# Tuning a minibinder against SaeR

The starting design is a 71-residue minibinder with four helices, modelled against the response regulator SaeR from Thiotrichaceae. The target sequence may cover just one domain of that protein.

Target: MERQYRLLIIDDEDAILDPYQAFFRKRKFHVDTAHNGKEGLEKLHQDEFDVAIVDIAMPVMDGISMIRAAREAGIDTDFILLTGHGGEKEAVEALNLHVEAWFYKHEIELPELLEKVQEFAEGMPLDEVRRVLSVIPEGEPV

Starting design: SREKVREFVKGSPFKLRVYLAFANMYKQGKSEHDLFNMKKNIKKNLDLSKQELKDAEEVYKFAVKEFFYNQ

The binder's second and third helices form most of the interface. Its Ala21, Met38 and Ile42, with the loop residue Leu46, cover a hydrophobic patch made of SaeR Met124, Val129, Val132 and Leu133. The third helix also presents lysines to SaeR Asp50, Asp76 and Asp78, and aromatic rings to SaeR His98. Throughout, residues belong to the binder unless marked as SaeR's.

All structures and outcomes here are computed predictions, not laboratory measurements. Each candidate is built from the incumbent, the best design so far, and compared with it.

## The third helix and its neighbours

The first candidate has tryptophan in place of Phe36 and methionine in place of Lys39. Predicted binding is far weaker. Phe36 rests against SaeR Arg71, Asp76 and His98, and Lys39 forms a salt bridge with that aspartate. Methionine cannot keep the bridge, but with no reliable model of the new complex, either mutation could be responsible.

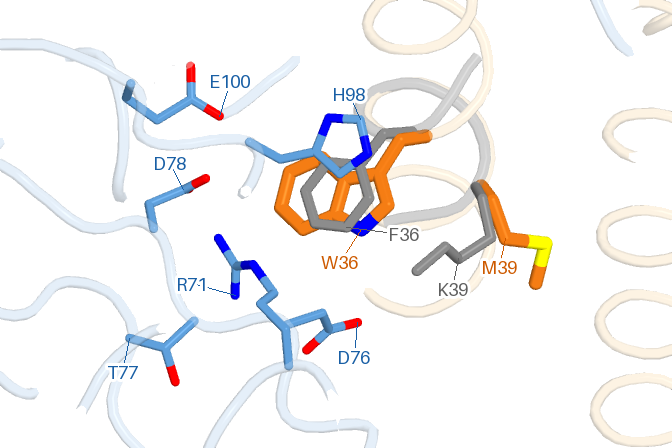
Tryptophan in place of Phe36 and methionine in place of Lys39, with old side chains gray, new ones orange and SaeR residues, including Arg71, Asp76 and His98, blue. Each close-up shows one of several predicted models, with close polar atoms joined by dashes; some don't hold up in repeat predictions, and the text doesn't count them.

Lysine in place of Ala21, with leucine in place of Met38, is predicted to impair binding severely. Both original residues touch SaeR Val132. The candidate's placement is uncertain, though a long, charged lysine plausibly fits poorly where alanine meets hydrophobic side chains.

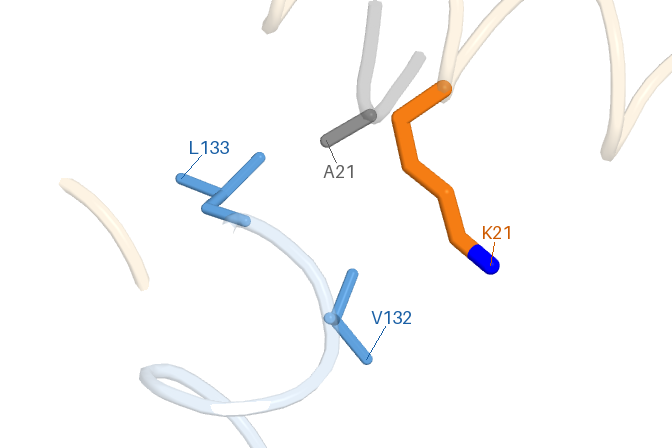
Lysine in place of Ala21, beside SaeR Val132 and Leu133.

With methionine in place of His33 and threonine in place of Tyr60, the design scores far below the incumbent. His33 hydrogen-bonds to SaeR His98, which Tyr60 only grazes. No dependable arrangement emerges, so losing that bond is only a possible cause.

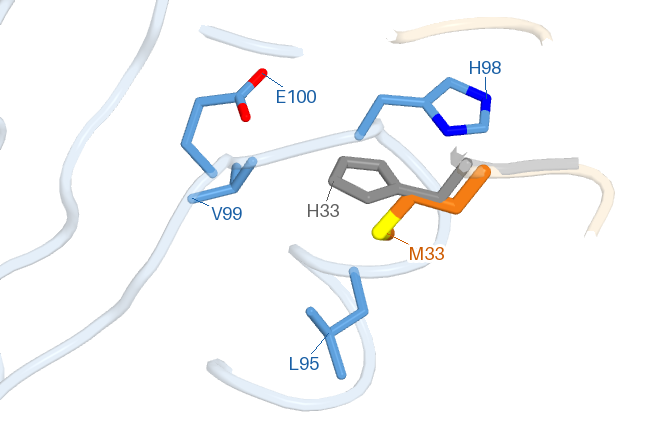
Methionine in place of His33, near SaeR His98 and Glu100.

Next come methionine in place of Phe36 and arginine in place of Lys40, and predicted binding is much weaker. Arginine retains the charge that pairs Lys40 with SaeR Asp78, so side-chain shape at either position may matter. The new contacts are unresolved.

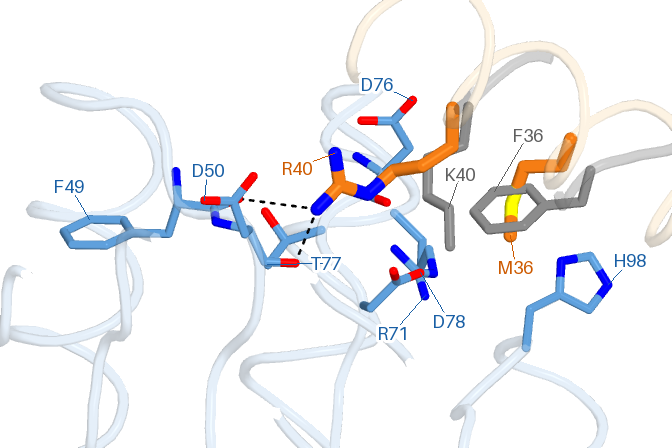
Methionine in place of Phe36 and arginine in place of Lys40, near SaeR Arg71, Asp76, Asp78 and His98.

## Around SaeR's hydrophobic patch and His98

Histidine in place of Arg17, with aspartate in place of Asn41, is predicted to impair binding. Arg17 lies against SaeR Leu133, and Asn41 hydrogen-bonds to the backbone of SaeR Met124. Aspartate lacks asparagine's hydrogen-bond donor, a possible cost that the uncertain model cannot confirm.

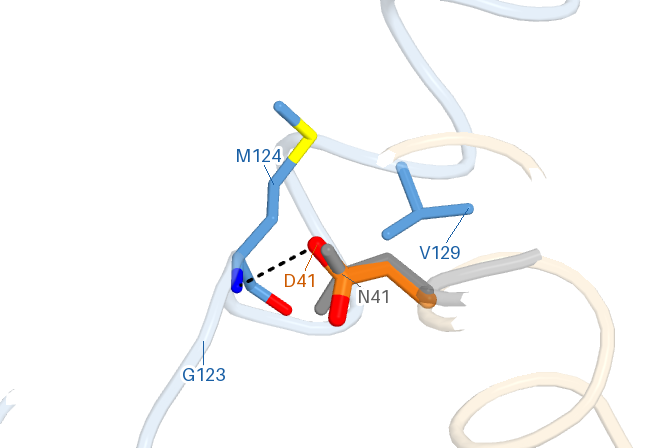
Aspartate in place of Asn41, near SaeR Gly123, Met124 and Val129.

A candidate with leucine in place of Asn24 and phenylalanine in place of Tyr60 scores below the incumbent. Asn24 contacts SaeR Val135, while Tyr60 is peripheral. Both mutations remove polar groups, but the complex is poorly defined and the contacts offer no clear explanation.

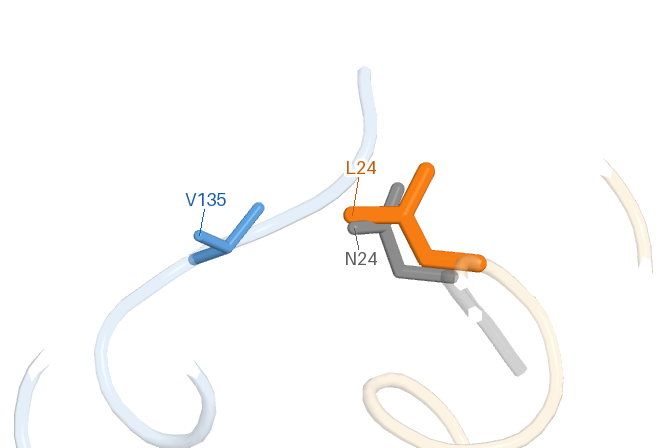
Leucine in place of Asn24, beside SaeR Val135.

Asparagine in place of Glu32 and isoleucine in place of Tyr60 make predicted binding far weaker. The original residues only brush SaeR His98, and the candidate cannot be placed reliably. Direct contacts do not explain so large a loss; the binder's own fold may be affected.

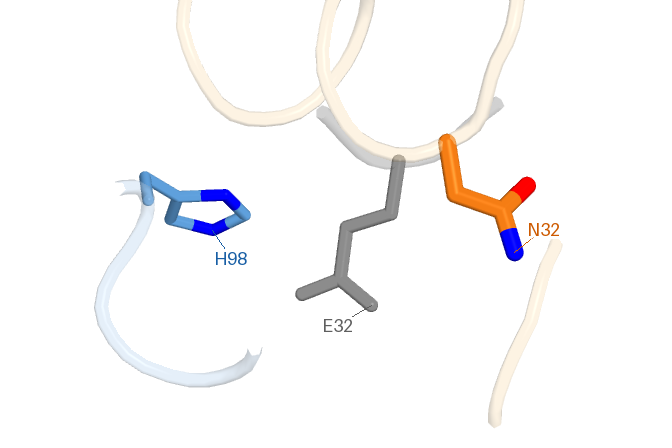
Asparagine in place of Glu32, near SaeR His98, with the candidate overlaid on the incumbent's pose.

Aspartate in place of Leu46, alone, scores far below the incumbent. Leucine nestles against SaeR Val129, whereas the mutant finds no convincing fit. A charge is probably costly on this nonpolar surface. The starting design remains the incumbent.

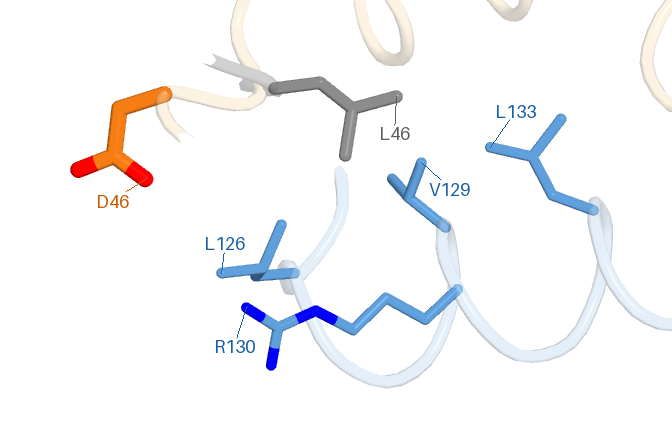
Aspartate in place of Leu46, near SaeR Leu126, Val129 and Leu133.

Glutamine in place of Arg17, with tryptophan in place of Phe36, is predicted to improve binding, and both are carried forward. Gln17 keeps the contact with SaeR Leu133 and adds a hydrogen bond to its backbone. Trp36 presents a larger ring to phenylalanine's former partners, and His33 gains contact with SaeR Glu100. Neither mutation can take sole credit. Since tryptophan is tolerated here, however, losing Lys39 becomes the likelier problem in the first candidate.

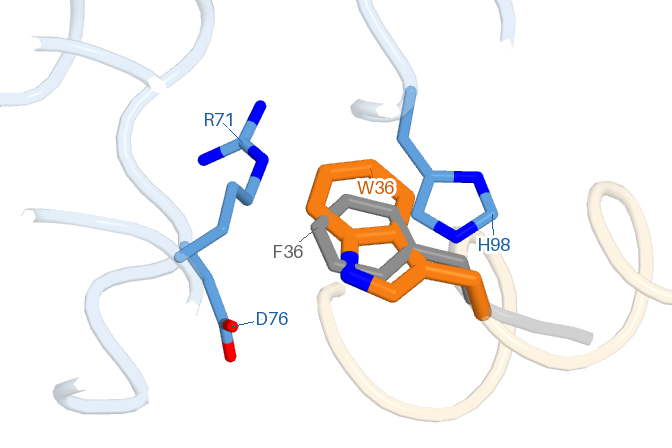
Tryptophan in place of Phe36, beside SaeR Arg71, Asp76 and His98.

On this new incumbent, phenylalanine in place of Val18 and serine in place of Trp36 leave predicted binding much weaker. Serine is too small to reproduce the ring's packing, and phenylalanine may crowd a position that scarcely reaches SaeR Leu133. Without a trustworthy structure, both explanations stay open.

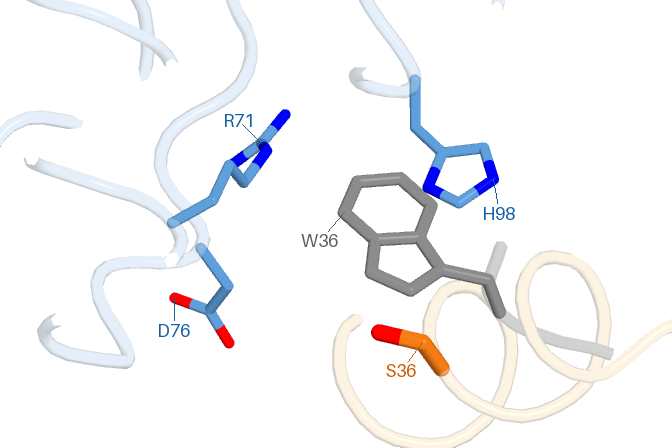
Serine in place of Trp36, near SaeR Arg71, Asp76 and His98.

## The fourth helix and SaeR's Met124 loop

Valine in place of Ala56 leaves predicted binding essentially unchanged and is not kept. Neither side chain at this fourth-helix position makes lasting contact with SaeR, which fits the neutral result.

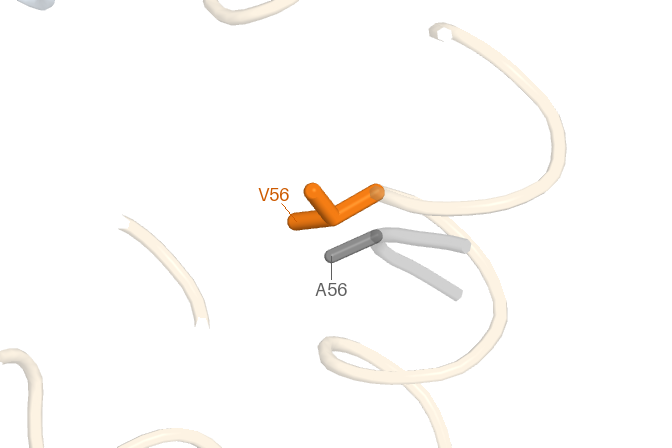
Valine in place of Ala56, with no SaeR residue close enough to draw.

Tryptophan in place of Asn37, with isoleucine in place of Asn41, is predicted to impair binding greatly. Asn37 only skims SaeR Met124, while Asn41 bonds to its backbone. The new geometry is unclear, but isoleucine's side chain cannot hydrogen-bond, and tryptophan may add too much bulk.

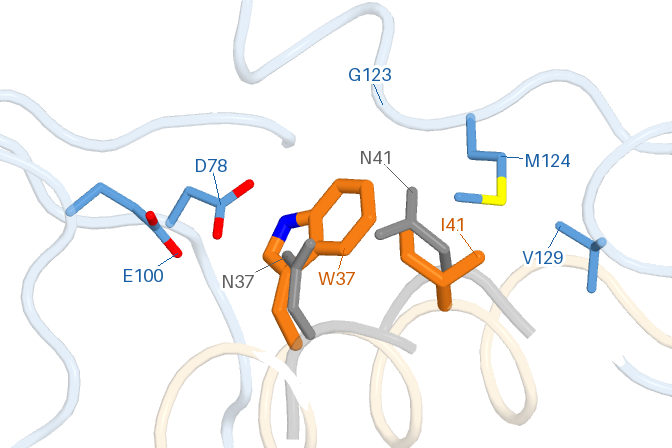
Tryptophan in place of Asn37 and isoleucine in place of Asn41, near SaeR Glu100, Gly123 and Met124.

With lysine in place of Asn45, the candidate scores above the incumbent and replaces it. Lys45 preserves the hydrogen bond to the backbone of SaeR Met124, adds another to that of SaeR Glu122, and lies against SaeR Val129. This isolated gain plausibly reflects lysine's two parts: a hydrocarbon stem that packs, and an amino tip that reaches backbone oxygens.

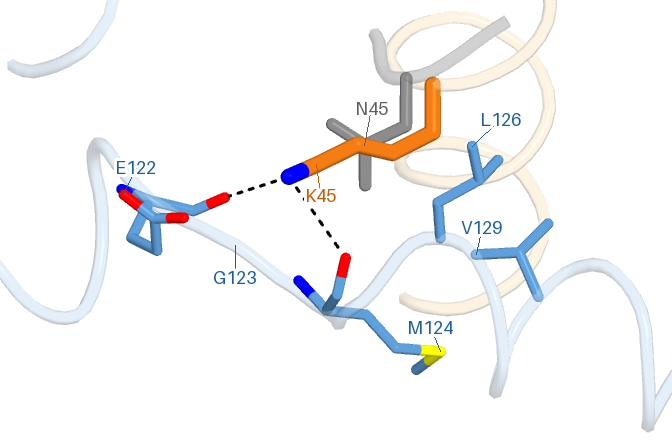
Lysine in place of Asn45, beside SaeR Glu122, Met124 and Val129.

## The surface facing SaeR Val132 and Leu133

Lysine in place of Ala21 is now paired with lysine in place of Glu57. Predicted binding is far weaker. Glu57 sits near SaeR Asp76, so reversing its charge might relieve repulsion, yet no well-defined complex results. Both candidates carrying Lys21 fare badly, which casts suspicion on it without isolating it.

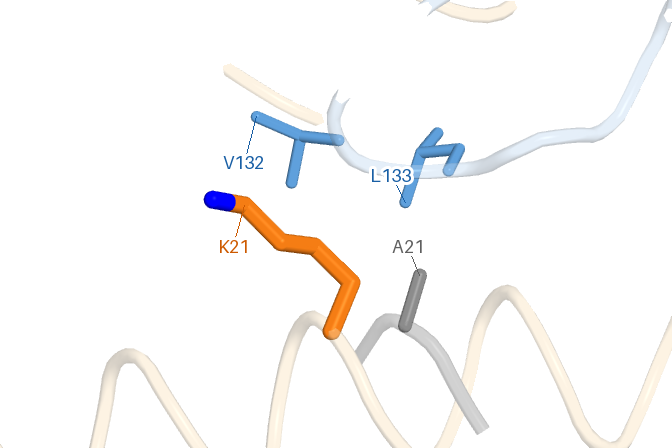
Lysine in place of Ala21, near SaeR Val132 and Leu133.

Alanine in place of Val9 and asparagine in place of Leu20 give stronger predicted binding, and both join the incumbent. Position 9 has no consistent contact with SaeR before or after. Leu20 no longer holds its initial contact with SaeR Pro137 by this stage, and Asn20 meets that proline only lightly. The contacts do not explain the gain.

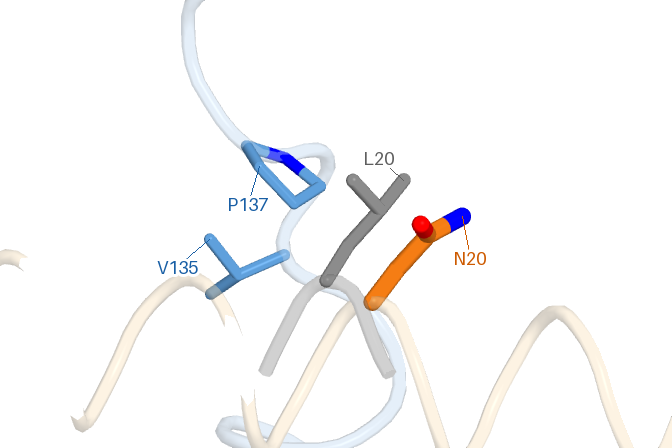
Asparagine in place of Leu20, near SaeR Val135 and Pro137.

A candidate with asparagine in place of Gln17 and alanine in place of Leu46 scores far below the incumbent. Both side chains are shorter, apparently leaving their partners nearly out of reach: Asn17 loses the backbone bond to SaeR Leu133, and Ala46 hardly meets SaeR Val129. The binder shifts, gaining contacts with SaeR Gly139 and Pro141 while losing some made by Ala21, Asn24 and Lys44.

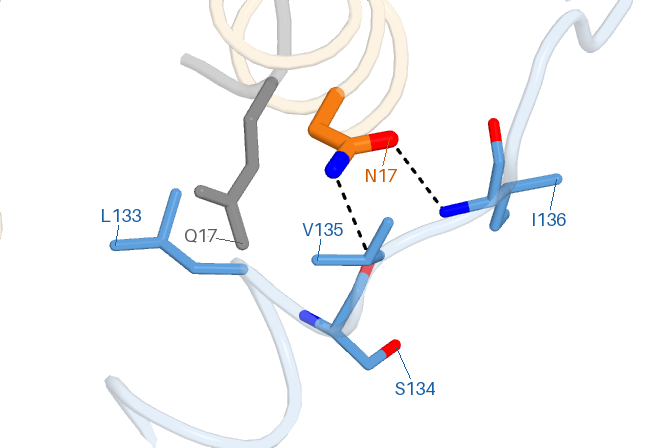
Asparagine in place of Gln17, near SaeR Leu133 and Ile136.

Glutamate in place of Ala21, on its own, is predicted to impair binding sharply. Glu21 still touches SaeR Val132, but both it and Gln17 lose their packing against SaeR Leu133, and Asn24 parts from SaeR Val135. New first-helix contacts with SaeR Glu140 and Pro141 do not compensate. Together with the lysine candidates, this suggests that a long side chain of either charge is unsuitable here.

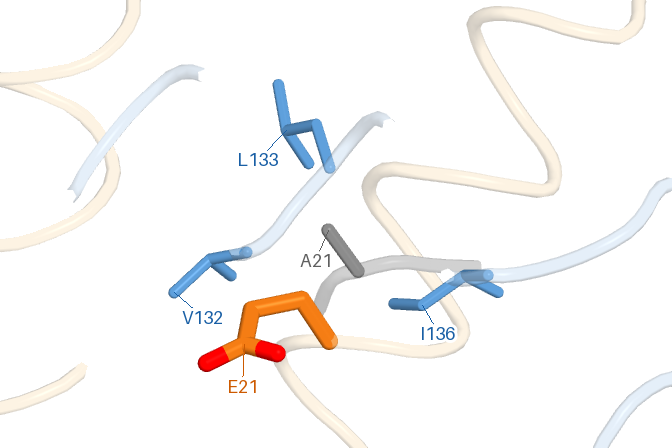
Glutamate in place of Ala21, beside SaeR Val132, Leu133 and Ile136.

With glutamine in place of Ile42 and leucine in place of Lys44, predicted binding is much weaker. Ile42 presses against SaeR Leu133, while Lys44 pairs with SaeR Asp50 and bonds to the backbone of SaeR Phe120 and Ala121. The candidate's position is uncertain, but either mutation could hurt, one by adding polarity to a hydrophobic contact and the other by removing a paired charge.

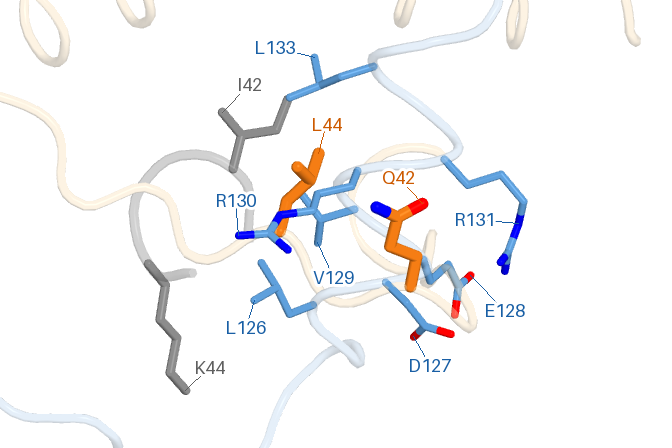
Glutamine in place of Ile42 and leucine in place of Lys44, overlaid on the incumbent's pose, with SaeR Leu126, Val129 and Leu133.

## The whole interface

The best design scores far above the start and has a confidently predicted interface. It carries alanine in place of Val9, glutamine in place of Arg17, asparagine in place of Leu20, tryptophan in place of Phe36 and lysine in place of Asn45.

Final design: SREKVREFAKGSPFKLQVYNAFANMYKQGKSEHDLWNMKKNIKKKLDLSKQELKDAEEVYKFAVKEFFYNQ

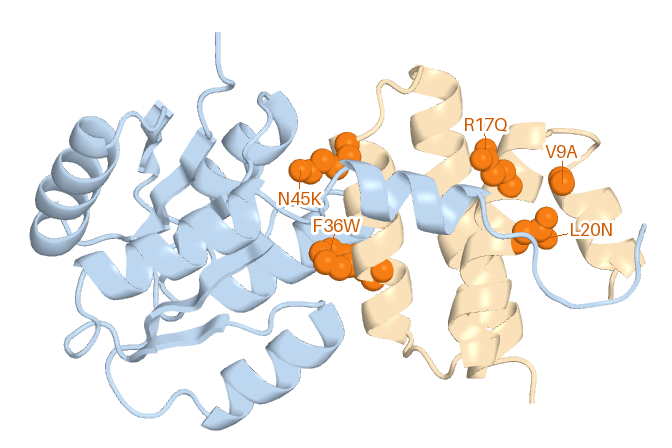
The final complex, with SaeR pale blue, the binder pale orange and side chains that differ from the start as orange spheres.

The predictions favor a binder that covers SaeR's hydrophobic patch with nonpolar side chains of suitable size. The clearest cases are small Ala21 and larger Leu46, where a single acidic replacement greatly weakens predicted binding. Met38 and Ile42 share this surface. Around it, they favor hydrogen-bond donors that reach SaeR's backbone, most directly Lys45 and, on the evidence of paired mutations, Gln17 and Asn41.

Paired mutations also point, less firmly, to rings at positions 33 and 36 beside SaeR His98, and to lysines at 39, 40 and 44 opposite SaeR Asp76, Asp78 and Asp50. The changes to avoid, as modelled, are putting charge at positions 21 or 46, shortening side chains until they miss their partners, and removing the third helix's rings or salt bridges.